Changes to a minibinder against Thermotoga bL25

The target is large ribosomal subunit protein bL25 from Thermotoga.

Target sequence: MVSLEVRLRTPKGKREAKRLRRRGEVPAVVYGPATDPIPVKIKRSLLEKVFHTITETTPIRLVIKDDEERTVSEKTVFLKMIQRDKVSEAIVHVDFYEPVKGHRMRINVPLKVVGKPVGVEKGGFLEVYHEEIPVETDPDRVPQEIEVDVSSLDLGDVIHARDLKLPEGVKCLLEDEEAVVSILVPKEVSIEEEEVEEEVAEPEVIKRKEEEEEE

Starting binder: HIHYYRFIPPGGPEDEELIRIARRLNRAQQEYAEIVERVRRARREEGIPISEEDRRRIRELRREFWRLFVEGMEYAADYPNRFFRAQREVRRQ

A model of the two together, with the target as the first chain:
């Protein structure tokens, strides 16, 4: 389990938050159904190092320490929200969510496309409409990712939300008919592709007796 | 809502290579579409069959689609959505 050390803080408004960021720290908060908001702060370098390795679905062991470096508590949390500066893209605030077992939660699960679709060889391109799938599930059943196998998709084929293979206890919040991935073809190519396909193919083996006898 | 993409800005070195692969794929798809449109028009309007040169080029482009798709998927490794996002970005430009 990925671990992240944080420090308690006393929030004092915008100026305190700006001061933290200038010192290379990021303000954050921990909350949940049974957890009143706990303001914390994190070294930016540590935060960025950890965040390269996780997604929203990765549980984090959050080690909360006081100013004397004593461990006040340890919590299992999910990364709920990241706020970034529009210009620098630096992380300016983080929300952590402490789940409660038996209290269902809504979370976005990354979609992982696997396979090489046959339609791509025919000039199509794979379009991913949802890079993450909103689901509702118990915290203990949160999948790290949802795989979708596109190997058999030909030109014009679509995988819908109902076609996704979800673990037991995980409910997809998308409508059943929502398109998740498809193989698109540029409009000017799609209708007559079959005719060009036939003309591009090598002529098959029909040898005539007359040609052999001419020798 | 958070997933691992938002921790790596699109302008990073890995995204730059994926963008380059996506541009090559997009150019190949555009050339393919142009050839197919020209061949379809000539056949419909004048009865002219596809030339050997066009036939060969189409087969080359189809092999290139596959090669570039594999290259992009291998470069994206465990994060294939980065490649699909790069492709979408290139098509918008």

All structures and outcomes here are model predictions, and none has been checked by experiment.

Mutant 1 changes the binder by R40Q and F69Y. Predicted binding is much stronger than for the starting design. In helix 3, Y69 keeps the phenylalanine's contacts with target K116, P117 and V120, and its hydroxyl allows a new hydrogen bond to the backbone of target G115. In helix 2, Q40 trades a salt bridge with target E192 for a hydrogen bond to the target's S190 backbone. Anchoring an already seated ring plausibly helps, but neither change is tested alone. This mutant becomes the running best.

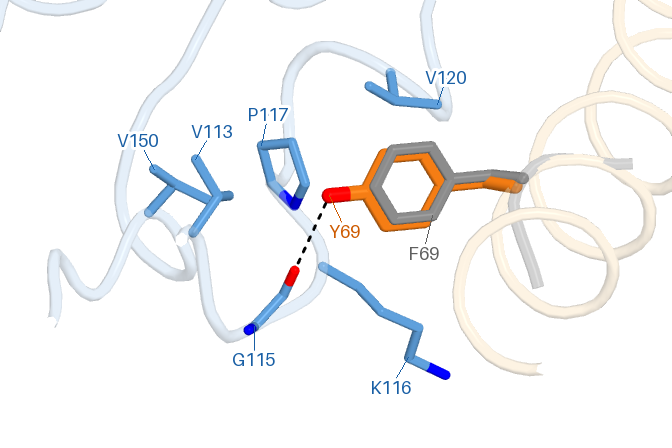
F69Y beside target G115, K116, P117 and V120, with the old side chain gray, the new one orange and target residues blue. Each close-up shows one of several predicted models, with close polar atoms joined by dashes; the discussion ignores those that don't recur across predictions.

Mutant 2, with F7L and F84L, is predicted to bind worse than the running best. Loop residue F7 only grazes the target, whereas L7 meets target T55, E56, L79 and I82 in a shifted pose. In helix 4, L84 retains target V113 and L126 but loses V128, and the salt bridge from binder D78 to target K112 disappears. The smaller side chain may underfill this hydrophobic patch. Both changes are dropped.

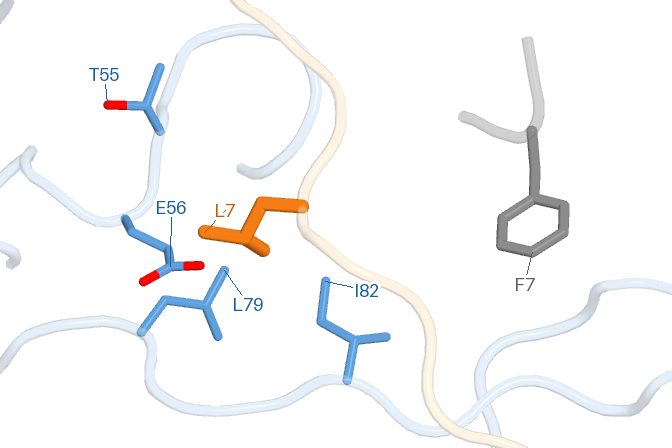
F7L near target T55, E56, L79 and I82, with the old binder overlaid on the new pose.

Mutant 3 combines F7W, P80A and R91P, which is predicted to be very harmful. No reliable bound arrangement emerges. In the running best, helix 4 uses P80 against target K112 and V113, while R91 lies on target F125 and pairs with target E127. Proline at 91 cannot form that salt bridge and may distort the helix, though any of the changes could be responsible. None is kept.

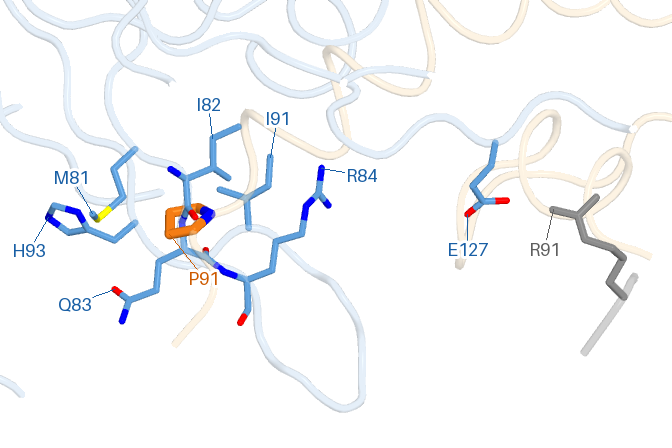
R91P overlaid on the earlier pose, near target I82, R84, H93 and E127.

Mutant 4 carries Q40H and P80L. It is predicted to bind far worse, with no dependable placement on the target. The changes affect Q40's hydrogen bond to the target's S190 backbone and P80's fit against target K112 and V113. Replacing P80 again accompanies an uncertain pose, hinting that its compact, rigid ring matters. The running best stands.

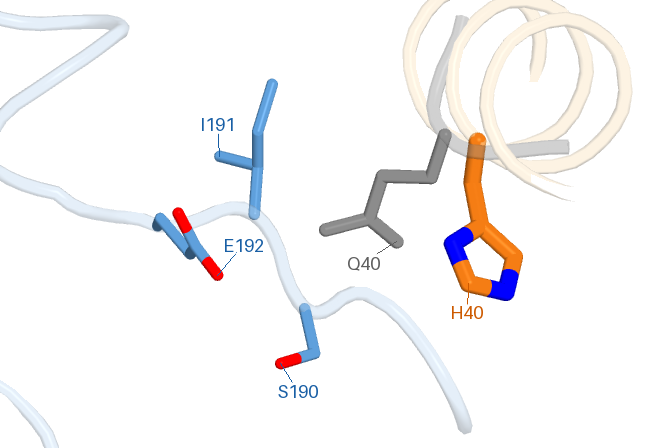
Q40H overlaid on the earlier pose, beside target S190, I191 and E192.

Mutant 5 introduces I2L, Y69E and R91K. Predicted binding is much weaker, and the binder's position is unresolved. Beforehand, I2 in helix 1 touches target T55 and R91 pairs with target E127. Those substitutions are conservative, whereas Y69E puts a charge where a ring lay against target P117 and V120. That makes it the likeliest cause, although it is not isolated. All are discarded.

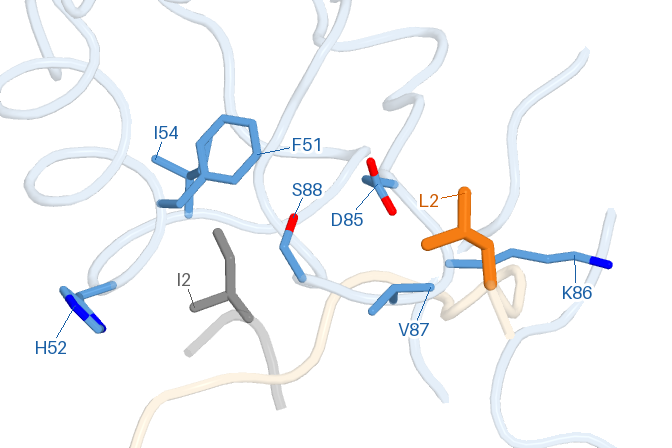
I2L overlaid on the earlier pose, near target F51, H52, I54 and K86.

Mutant 6, made of Q29R, R59M and F84L, is predicted to weaken binding. In helix 2, R29 turns a marginal contact into hydrogen bonds with the backbone of target G123 and G124 and packing against target F125. However, M59 in helix 3 gives up a hydrogen bond to the target's V200 backbone. As in mutant 2, the pose moves, L84 misses target V128 and binder D78 loses target K112, suggesting that position 84 needs the larger ring. The running best is unchanged.

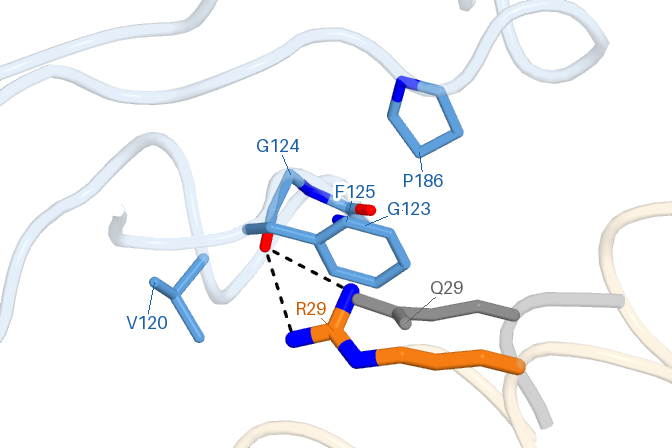
Q29R beside target G123, G124 and F125.

Mutant 7 brings Y5R, Q40R and W66E, a set predicted to strengthen binding. Restoring R40 recovers the salt bridge with target E192. In helix 3, W66 lay against target K116, V118 and E121 and hydrogen-bonded to the last; in a shifted pose, E66 forms a salt bridge with target K116, despite sitting near the like-charged E121. In helix 1, R5 exchanges the tyrosine's contacts with target F51 and I82 for target R84, another like charge. The new salt bridges may outweigh these repulsions, but credit cannot be divided. This mutant is the new running best.

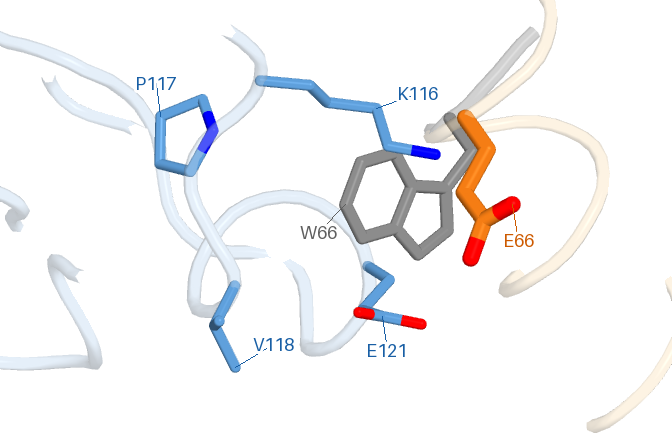
W66E beside target K116, P117, V118 and E121.

Mutant 8 has F7L, Q29A and A33L, and is predicted to bind much worse than the new running best. L7 gains target T55, while A29 keeps only a faint touch on target G123. In helix 2, L33 presses against target P186 and V189, where alanine only skimmed the surface. The pose shifts and binder I2 loses target I82. Extra bulk at 33 may displace the helix. The changes are set aside.

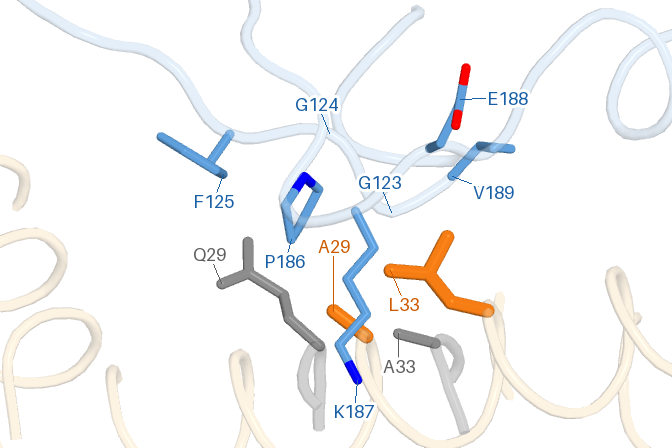
A33L and Q29A near target G123, F125, P186 and V189.

Mutant 9 joins Q29A and A33L with N81L. The combination is predicted to be strongly harmful. A29 has no lasting contact, and L33 again meets target P186 and V189. In helix 4, L81 keeps target E131 and adds V128, but cannot make the asparagine's hydrogen bond to the target's L111 backbone. Added hydrophobic contact apparently does not compensate. Nothing carries forward.

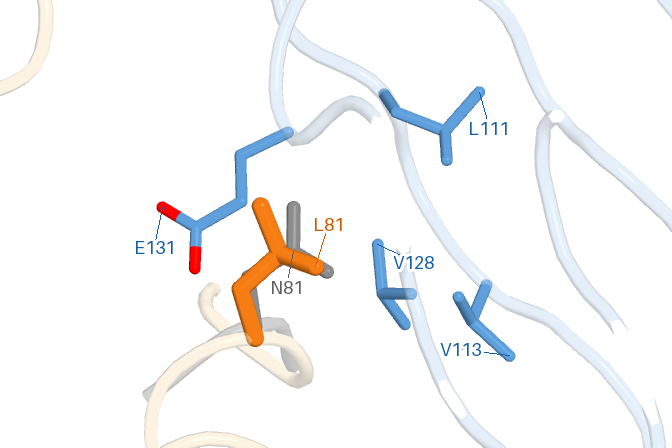
N81L among target L111, V113, V128 and E131.

Mutant 10 contains Q29A, F65I and N81L. Predicted binding is weaker. A29 only brushes target G123, and L81 again lacks the hydrogen bond to target L111. In helix 3, F65 spans target V120, E121, K122 and G123, but I65 reaches only V120 as the pose shifts. A flat ring probably covers this stretch better than a short, branched side chain. The running best stays.

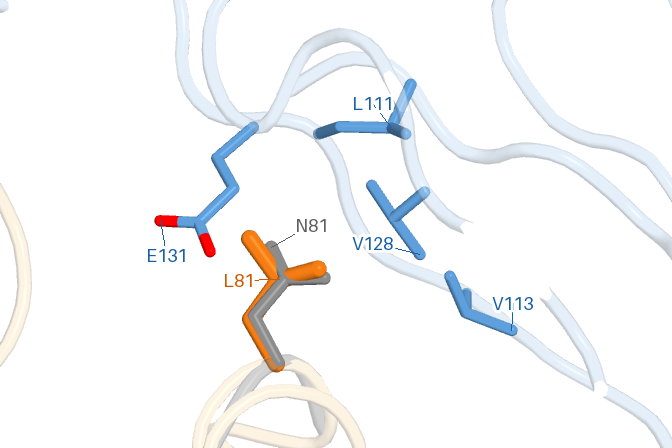
N81L in this mutant, beside target L111, V128 and E131.

Mutant 11 pairs F7L with F65I and is predicted to bind worse. Neither residue at position 7 holds a stable contact, while I65 again retains only target V120. In the altered pose, binder Q29 gains a hydrogen bond to the target's G124 backbone and binder I2 loses target I82. The repeated loss of coverage supports keeping the ring at 65. Neither change is retained.

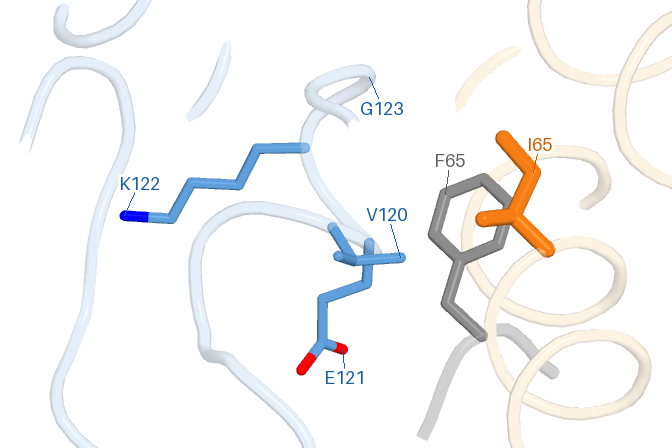
F65I beside target V120, E121, K122 and G123.

Mutant 12, with F65L, P80R and R88K, is predicted to weaken binding greatly. No trustworthy complex results. R88 in helix 4 had only glancing contacts around target E127 and E131, so losing the F65 ring or P80 seems the likelier cause. Arginine at 80 would also bring a positive charge close to target K112. The mutant is dropped.

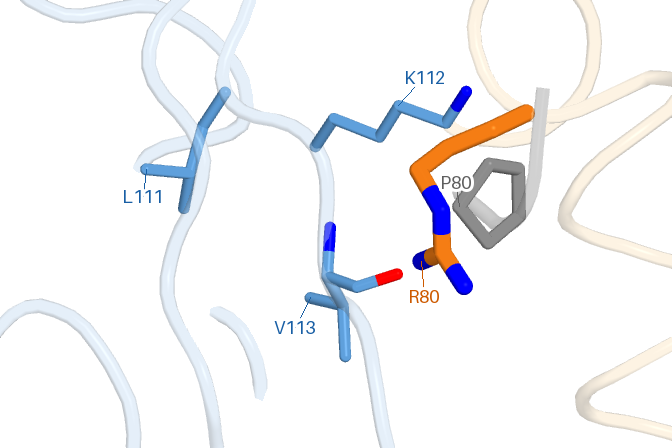
P80R overlaid on the earlier pose, beside target L111, K112 and V113.

Mutant 13 carries F7L and Q29A, which together are predicted to be harmful. L7 gains target I54, T55, L79 and I82, plus a hydrogen bond from its backbone to target R84. Meanwhile A29 disengages, and binder I2, R5 and E66 lose packing against target I82, R84 and E121, respectively. The contacts do not clearly explain the net loss. Mutant 8 differs only by A33L and fares worse still, implicating bulk at 33. The running best remains.

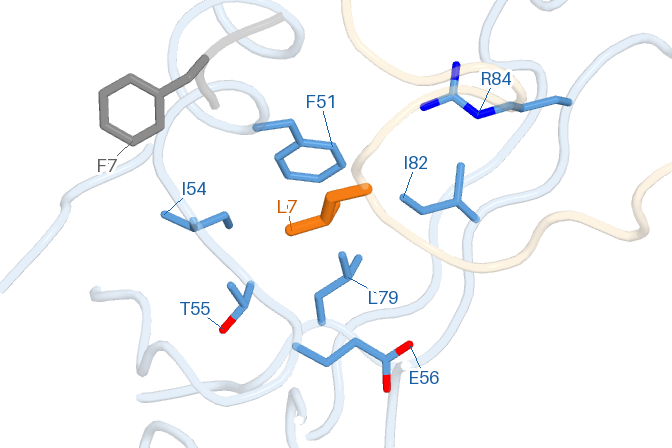
F7L near target I54, T55, L79, I82 and R84, with the old binder overlaid on the new pose.

Mutant 14 combines R6E, I50R and R55M and is predicted to be harmless, with no clear gain. R6 barely engaged the target, but loop residue I50 rested on target E199, and R55 in helix 3 hydrogen-bonded to that residue's backbone and touched target V200 and E202. The pose moves and none of the replacements holds a contact. These interactions with the target's acidic tail may therefore contribute little. The changes are not adopted.

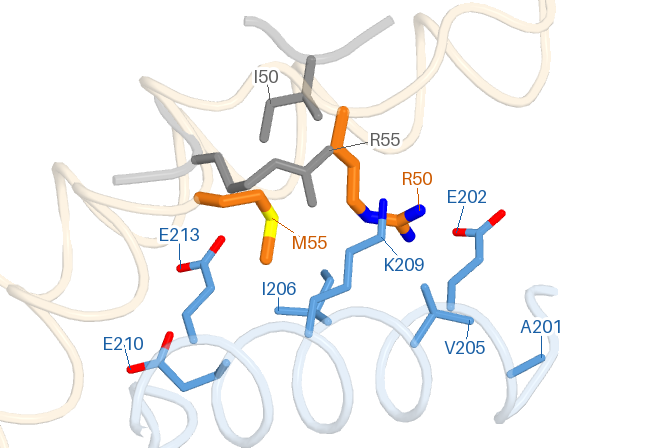
I50R and R55M near target A201, E202, I206 and E210.

Mutant 15 introduces V36I, E52K and R91G. Predicted binding is weaker. In helix 2, I36 preserves valine's contact with target V196. In helix 3, K52 removes a like-charge approach to target E210 but gains no partner. G91 loses target F125 and the salt bridge with target E127, and the pose shifts. This loss is a plausible cause, especially as glycine also tends to destabilize helices. None is kept.

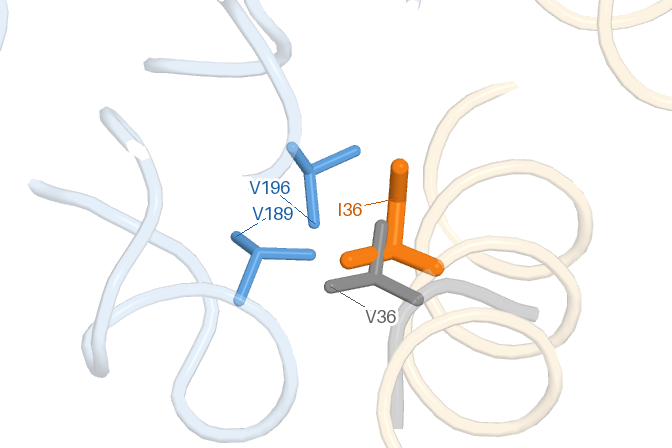
V36I beside target V189 and V196.

Mutant 16, with I2V, R5A and N81S, is predicted to bind far worse. In a shifted pose, V2 leaves target L79 and I82 for V92. A5 removes the like charge beside target R84 and forms a backbone hydrogen bond with target I82. S81 still touches target E131 but, like leucine, loses the hydrogen bond to target L111. Asparagine's length and amide may both be needed, though its effect is not separated from the others. The running best holds.

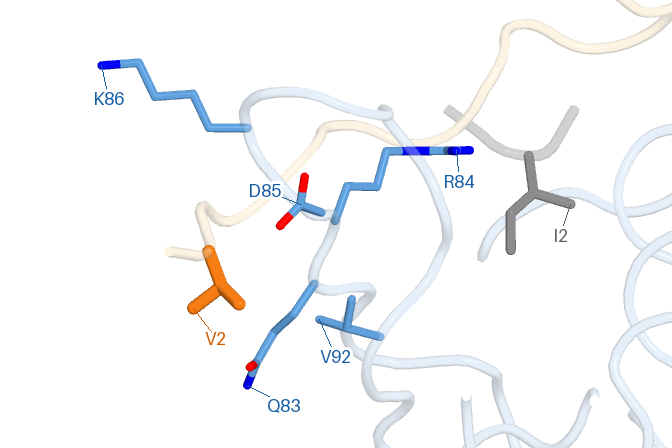
I2V near target Q83, R84 and V92, with the old binder overlaid on the new pose.

The best design overall is mutant 7, which has a confidently modelled interface and is predicted to bind much better than the start. It differs by Y5R, W66E and F69Y, with position 40 back at arginine.

Final binder: HIHYRRFIPPGGPEDEELIRIARRLNRAQQEYAEIVERVRRARREEGIPISEEDRRRIRELRREFERLYVEGMEYAADYPNRFFRAQREVRRQ

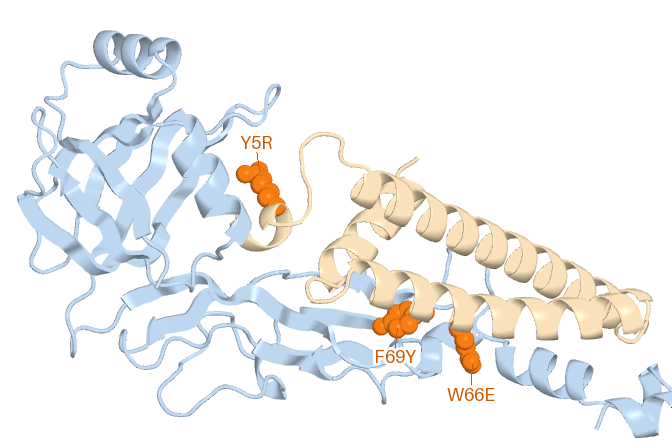
The whole final complex, with the target pale blue, the binder pale orange and side chains that differ from the start as orange spheres.

The predictions favor an interface centered on binder helices 3 and 4, although most evidence comes from combined changes. They favor aromatic rings at binder F65 over target V120 to G123, Y69 against target G115 to V120, and F84 on target V113, L126 and V128. Nearby they favor proline at 80 and asparagine at 81, which hydrogen-bonds to the target's L111 backbone. Complementary charges surround this core: binder E66 with target K116, D78 with K112, R85 with E131, R91 with E127 and, farther out, R40 with E192. Binder I2 supplies hydrophobic contact with target L79 and I82, while I50 and R55 appear dispensable. The predictions argue against replacing the rings with aliphatic or charged side chains, replacing P80, N81 or R91, or enlarging binder A33. New contacts at binder position 7 never bring a better design.